The starting design is a helical minibinder of 73 residues, set against the protein component of ribonuclease P from Marinobacter nauticus.

Target sequence: MKALTFPKSHRLLKPSDYSRVFNDVTLKVPHRNFLILASANSLGHARVGLIFSKKNLRLAVQRNRIKRQVRETFRLQPDLPGLDIIVLGRQGLDRLDNDTVRSSLNDLWHRVKKKYRQSTPDQSVGNPRGTE

Starting binder: GFDEVLSEIEDLKPSDSKDKKNKLFARAVMLDSQAKDVDEGVDFFKRAWRVFKRRVGQKALDEAMQYLLDLSN

Folding the sequences together gives this model.
Amino acid sequence: MKALTFPKSHRLLKPSDYSRVFNDVTLKVPHRNFLILASANSLGHARVGLIFSKKNLRLAVQRNRIKRQVRETFRLQPDLPGLDIIVLGRQGLDRLDNDTVRSSLNDLWHRVKKKYRQSTPDQSVGNPRGTE
Amino acid sequence: GFDEVLSEIEDLKPSDSKDKKNKLFARAVMLDSQAKDVDEGVDFFKRAWRVFKRRVGQKALDEAMQYLLDLSN
Repeated sequence: MKALTFPKSHRLLKPSDYSRVFNDVTLKVPHRNFLILASANSLGHARVGLIFSKKNLRLAVQRNRIKRQVRETFRLQPDLPGLDIIVLGRQGLDRLDNDTVRSSLNDLWHRVKKKYRQSTPDQSVGNPRGTE
Repeated sequence: GFDEVLSEIEDLKPSDSKDKKNKLFARAVMLDSQAKDVDEGVDFFKRAWRVFKRRVGQKALDEAMQYLLDLSN
């Protein structure tokens, strides 16, 4: 059941977690209503943090609606790589219905995986001598 | 734009108010999130981040990040 929840181990919890991503962005995925910024981690799994400002999502119910969709779509992605990911909200997000938000986020997760594979095509070839 | 915010960050002092530091940091993140060119925006924010930390230190940076997170929640 834990795999179907949003445990703390899969969240950016502290300001320093967010800071590390911003300081070392290695992957970015633009979208009309979202921006994905990510940095490699060594955890063997993805973590996600959310930034949805009151300027773009004035009502708390709207911010909670969008955050719920990000968490739900994220936890359904079993093969996200070892990335710390920040999802930033952009203008117009409050006008999108849940189906549109969900389909947009699923596209974004797909593009994250694709970009990661393009940036690390031969990373794990057996016992790599990348240390030497 | 980016040059203006970078210049303001370069001029930050540890003695500046917490509010000034926090709001400037939040402006930098918002500019990055609205950048037409994603690569340019990322490069801007990476530089802004480094200069901010250098000018006012890690504690102020963490406080500004917490401020941003509070605004987002």

Every structure and outcome here is computed rather than measured, so read each effect on binding as a prediction.

The binder's fourth helix lies across a mostly hydrophobic surface formed by the target's Pro15, Tyr18, Phe22, Ile51 and Phe52. Its third helix also covers target Phe22 and extends to Lys28 and Pro30 on a nearby strand. The second helix makes a backbone hydrogen bond to target Arg90, and the tail hydrogen-bonds to target Arg63 and Lys67. Each candidate is made from the best design so far, called the parent, and compared with it.

The first candidate has leucine in place of Gln66, which rests against target Pro15 from the fourth helix. It is predicted to be a weaker binder than the parent and is set aside. The modelled complex has no reliable arrangement, so there are no new contacts to explain the loss.

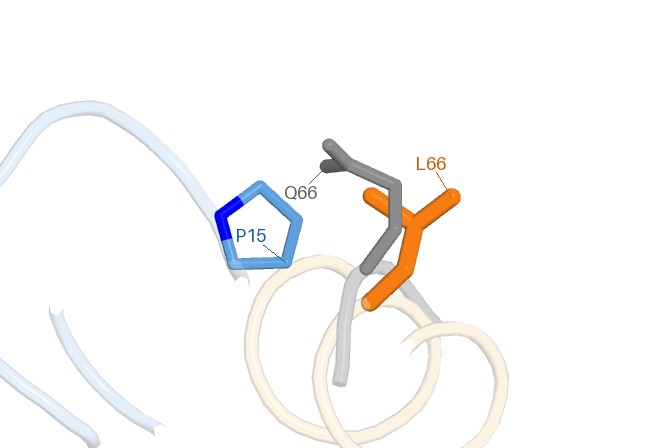
Leucine in place of Gln66 near target Pro15, with the old side chain in gray, the new one in orange and target residues in blue. Each close-up shows one of several predicted models, with close polar atoms joined by dashes; only those that persist from model to model count as bonds in the text.

Next comes glutamine in place of Arg50, a third-helix residue with no lasting target contact. The computed effect on binding is about nil, and the parent stays. Glutamine finds no steady partner either, which suggests that the charge here matters little.

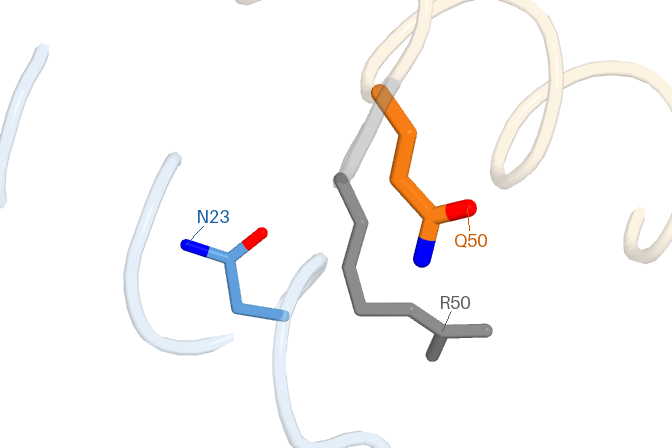
Glutamine in place of Arg50, with target Asn23.

Glutamine in place of Met65 alters a fourth-helix side chain nestled among the target's Pro15, Tyr18 and Phe22. The substitution appears detrimental to predicted binding and is dropped. No dependable binding geometry emerges, but a plausible reason is that a polar amide is costly to bury among rings that suit methionine's flexible, greasy chain.

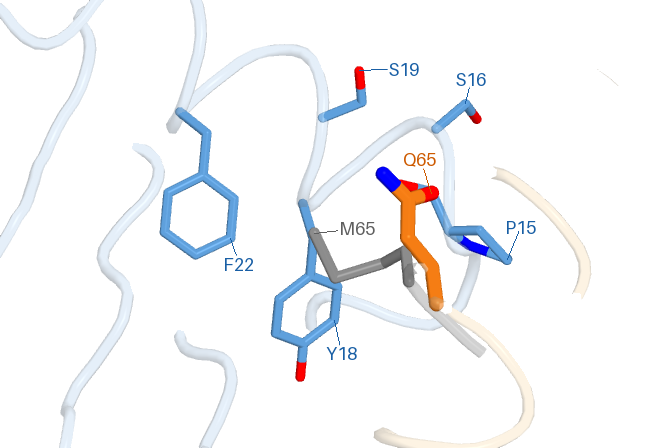
Glutamine in place of Met65, with target Pro15, Tyr18 and Phe22.

On the second helix, threonine in place of Ser33 changes the residue that makes the backbone hydrogen bond to target Arg90. This candidate roughly matches the parent in modelled binding and is not kept. The bond survives, as backbone bonds often do, and an added contact with target Leu88 brings no evident benefit.

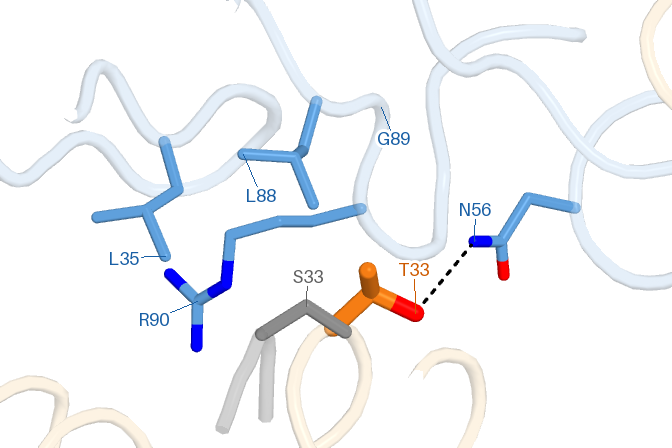
Threonine in place of Ser33, with target Leu88 and Arg90.

One position earlier, leucine in place of Asp32 replaces an acid that only grazes the target's Leu35 and Leu37. The complex is predicted to form far more readily, and this candidate becomes the parent. The leucine settles against target Leu35 and Leu88, while binder Val38 also gains contact with Leu35. The likely reason is that these hydrophobic strand residues now meet a side chain they can bury without stripping water from a charge.

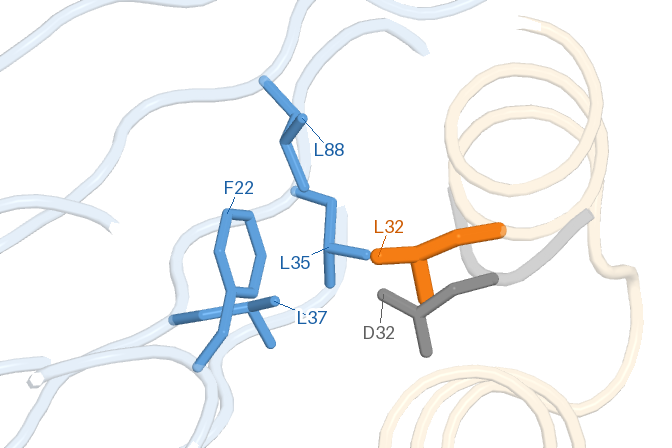
Leucine in place of Asp32, with target Phe22, Leu35, Leu37 and Leu88.

Arginine in place of Gln34 lengthens a second-helix residue that brushes the target's Lys55 and Arg90. Predicted binding strength seems level with the parent, which stays. The arginine hydrogen-bonds to target Asn56 and Gln91, and binder Ser33 picks up target Leu88. The new bonds may do little more than replace bonds to water.

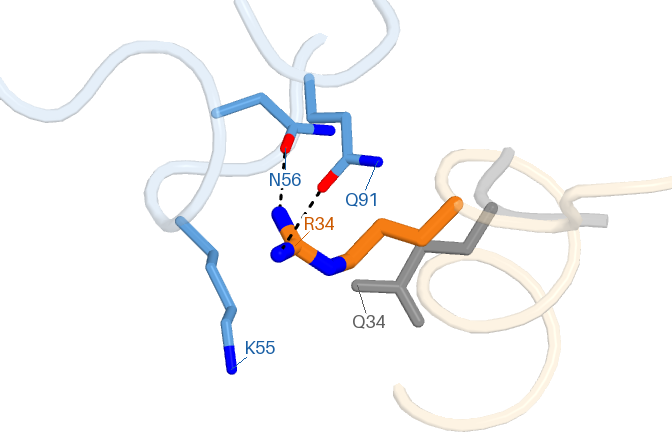
Arginine in place of Gln34, with target Lys55, Asn56 and Gln91.

Asparagine in place of Leu61 changes a fourth-helix position that has no consistent contact with the target. This variant is predicted to be the stronger binder and takes over as parent. The asparagine makes no steady contact either, and binder Asn73 loses its hydrogen bond to target Lys67. The contacts do not explain the gain.

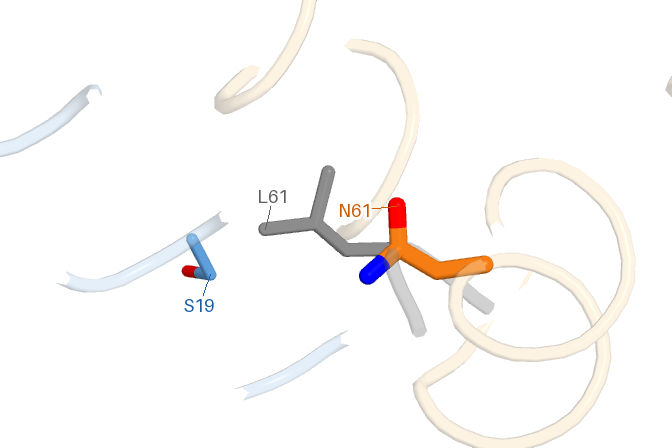
Asparagine in place of Leu61, with target Ser19.

The next candidate combines isoleucine in place of Trp49 with valine in place of Leu68. In the parent, the third-helix tryptophan covers target Tyr18, Ser19 and Phe22, and the fourth-helix leucine skims target Phe52. The computed result is a gain in binding, and both substitutions are carried forward.

Isoleucine keeps only the Phe22 contact, while valine meets target Ile51. Binder Leu69 trades target Pro15 for Ile51, and binder Asp62 now reaches Pro15. Smaller side chains may let the helices seat more comfortably, though neither substitution can be credited alone.

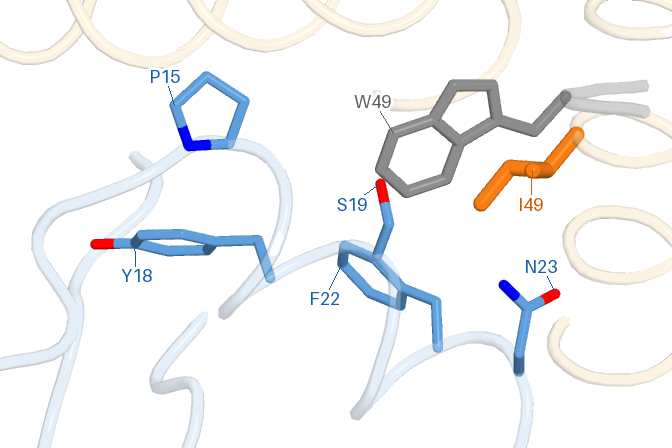
Isoleucine in place of Trp49, with target Tyr18, Ser19 and Phe22.

Threonine in place of Val42 puts a hydroxyl where the third helix touches the target's Val25, Lys28 and Leu37. It appears inconsequential for predicted binding and is not adopted. Threonine hydrogen-bonds to Lys28 and keeps Leu37 but lets go of Val25, perhaps an even trade. New contacts from binder Arg50 to target Asn23 and binder Leu71 to target Lys54 do not tip the balance.

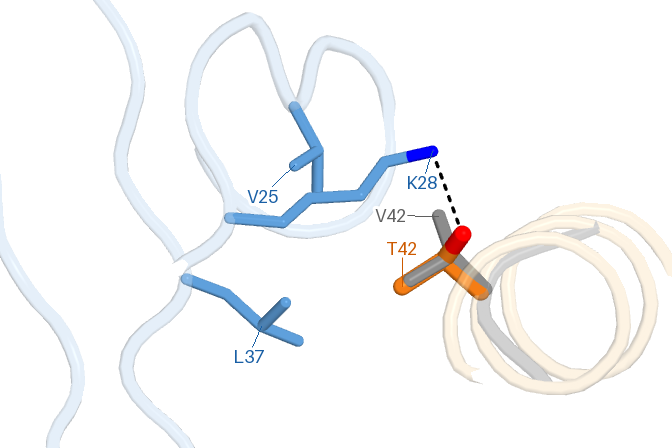
Threonine in place of Val42, with target Val25, Lys28 and Leu37.

Alanine in place of Asp62 trims a fourth-helix residue that leans on target Pro15. The candidate is expected to bind about as well as the parent, which is retained. Alanine hardly reaches the proline, so that contact probably contributes little.

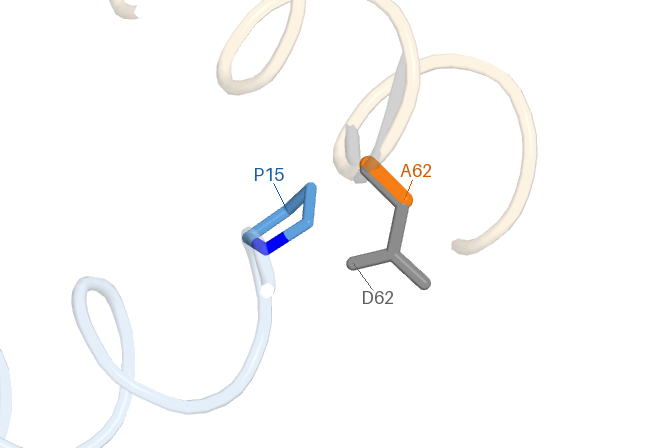
Alanine in place of Asp62, with target Pro15.

Another pair puts isoleucine in place of Asp39, the third helix's salt-bridge partner for target Lys28, and proline in place of Asp62, beside target Pro15. The modelled complex forms less readily, and the pair is dropped.

The isoleucine touches target Pro30, and the new proline meets target Pro15 and Ser16. The whole binder shifts, with its Leu32 losing target Phe22 and Leu37. The missing salt bridge could be responsible, as could proline's tendency to strain a helix, but this candidate cannot separate the two.

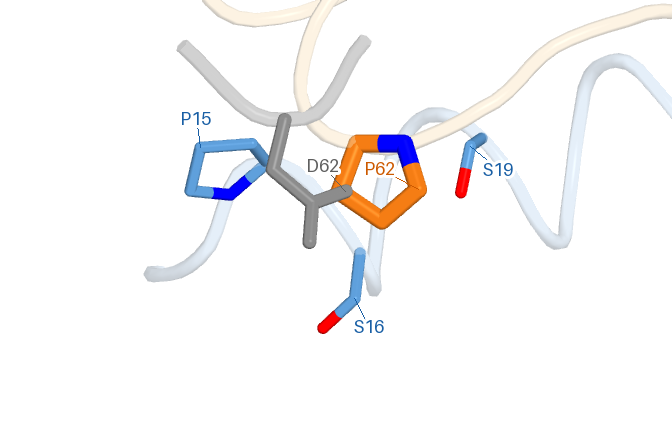
Proline in place of Asp62, with target Pro15, Ser16 and Ser19.

Phenylalanine in place of Leu32 enlarges the side chain that now sits among the target's Phe22, Leu37 and Leu88. Computed binding strength is lower than for the parent, so leucine stays. The ring keeps those neighbors and adds target Leu35, but binder Val42 loses target Leu37. This patch seems to prefer a hydrophobic group of moderate size, and a rigid ring may crowd it.

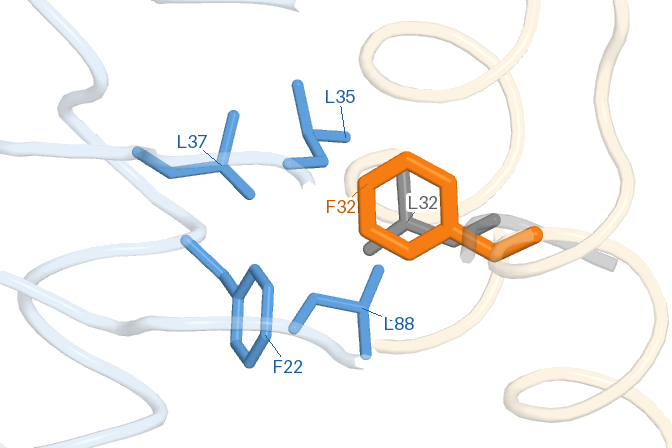
Phenylalanine in place of Leu32, with target Phe22, Leu35, Leu37 and Leu88.

Asparagine in place of Asp62 removes the charge next to target Pro15 while keeping a similar shape. The prediction is an about equally good binder, and the parent stands. Contact with the proline becomes marginal, as it does with alanine, again suggesting that neither the charge nor the contact is essential.

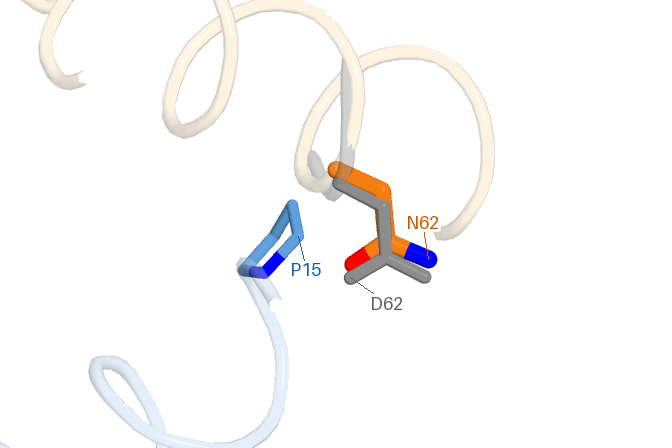
Asparagine in place of Asp62, with target Pro15.

Tryptophan in place of Val42 brings a large ring to the site bordered by target Val25, Lys28 and Leu37. It makes no appreciable difference to predicted binding and is not kept. Tryptophan holds those contacts and extends to target Phe22, while binder Leu32 loses Phe22 and Leu37. The ring may simply take over surface that was already covered.

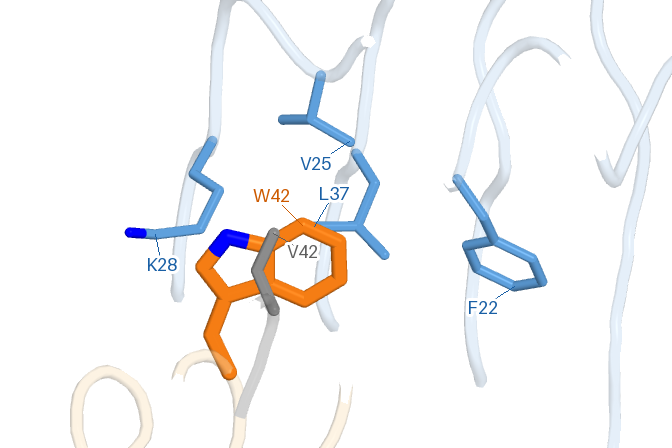
Tryptophan in place of Val42, with target Phe22, Val25, Lys28 and Leu37.

Aspartate in place of Val42 presents a negative charge to the same target residues. This appears neutral for modelled binding, so valine remains. Aspartate forms a salt bridge with target Lys28 and keeps Val25 but gives up Leu37. The position seems tolerant, perhaps because lysine offers both a hydrocarbon stem and a charged tip.

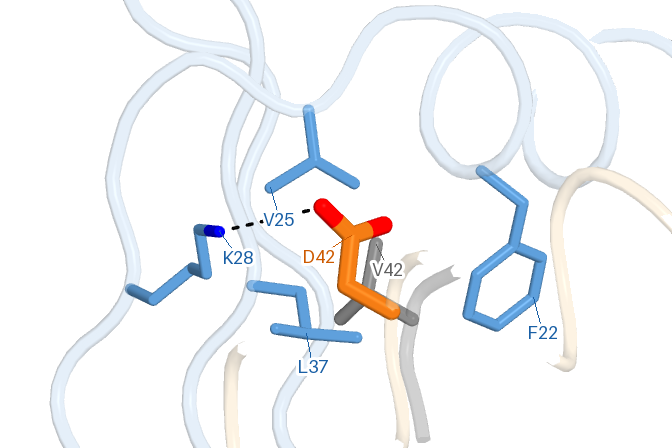
Aspartate in place of Val42, with target Val25, Lys28 and Leu37.

Tyrosine in place of Val68 changes a fourth-helix contact with target Ile51. This candidate falls far short of the parent in predicted binding and is discarded. Tyrosine loses Ile51 and only skims target Phe52 and Lys54. Binder Leu69 also comes off Ile51, and binder Met65 and Leu32 lose target Ser19 and Leu37, respectively. The ring is probably too bulky to sit where valine does.

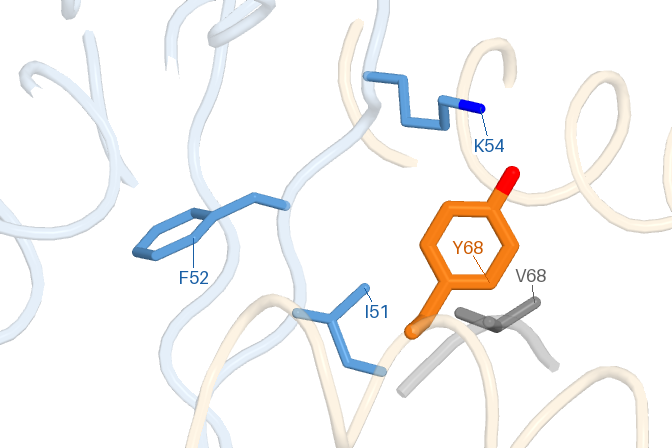
Tyrosine in place of Val68, with target Ile51, Phe52 and Lys54.

Aspartate in place of Ser33 arrives together with tyrosine in place of Leu71. The serine contacts target Leu88 and Arg90, while the leucine, near the end of the fourth helix, lightly brushes target Phe52, Lys54 and Arg63. The complex is predicted to form about as readily as before, and neither substitution is kept.

Aspartate hydrogen-bonds to target Ser53 and Asn56. Tyrosine lies along the target loop from Phe52 to Lys54 and hydrogen-bonds to Arg63 and the backbone of Leu57 and Arg58. The cost of burying polar groups may cancel these gains, as may the contacts lost between binder Leu32 and target Leu37 and between binder Leu69 and target Ile51.

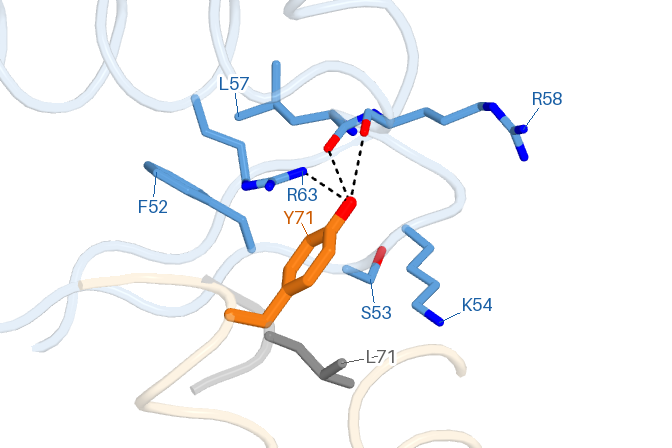
Tyrosine in place of Leu71, with target Phe52, Ser53, Lys54, Leu57, Arg58 and Arg63.

Glutamate in place of Ile49 is paired with leucine in place of Asp62, replacing residues that touch target Phe22 and Pro15, respectively. Expected binding strength is about level with the parent, which stays. Glutamate exchanges the Phe22 contact for a hydrogen bond to target Ser19, and leucine lies against target Pro15 and Ser16. Both substitutions may be neutral, or one may offset the other.

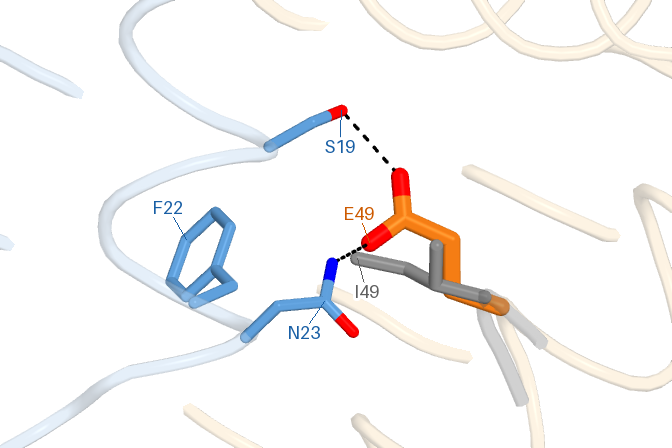
Glutamate in place of Ile49, with target Ser19, Phe22 and Asn23.

The best design overall carries leucine in place of Asp32, isoleucine in place of Trp49, asparagine in place of Leu61 and valine in place of Leu68. It is predicted to bind far better than the starting design, and its interface is modelled with confidence.

Final binder: GFDEVLSEIEDLKPSDSKDKKNKLFARAVMLLSQAKDVDEGVDFFKRAIRVFKRRVGQKANDEAMQYVLDLSN

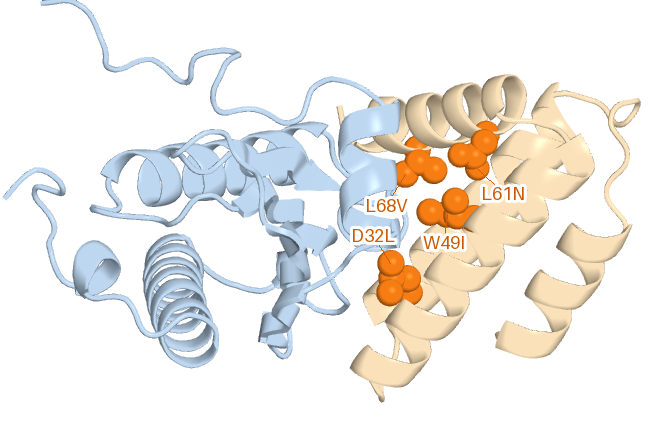
The final complex, with the target in pale blue, the binder in pale orange and the side chains that differ from the start as orange spheres.

Against this target, the predictions favor hydrophobic side chains sized to fit. The clearest case is binder position 32, where leucine suits the patch around target Leu37 and Leu88 far better than aspartate and better than phenylalanine. They also favor methionine at 65 against target Pro15, Tyr18 and Phe22, with glutamine beside it at 66. Valine at 68 by target Ile51 and isoleucine at 49 by target Phe22 are favored as a pair, and asparagine at 61 helps for no visible reason. The best model also retains binder Phe45 on target Phe22, binder Leu69 on target Tyr18 and Ile51, backbone hydrogen bonds to target Arg90, and the salt bridge from binder Asp39 to target Lys28.

Binder positions 42 and 62 accept varied chemistry, and extra hydrogen bonds to the target's loops bring no clear predicted gain. The things to avoid are an acid or a large ring at 32, a polar amide at 65, leucine at 66, isoleucine at 39 combined with proline at 62, and especially a side chain as bulky as tyrosine at 68.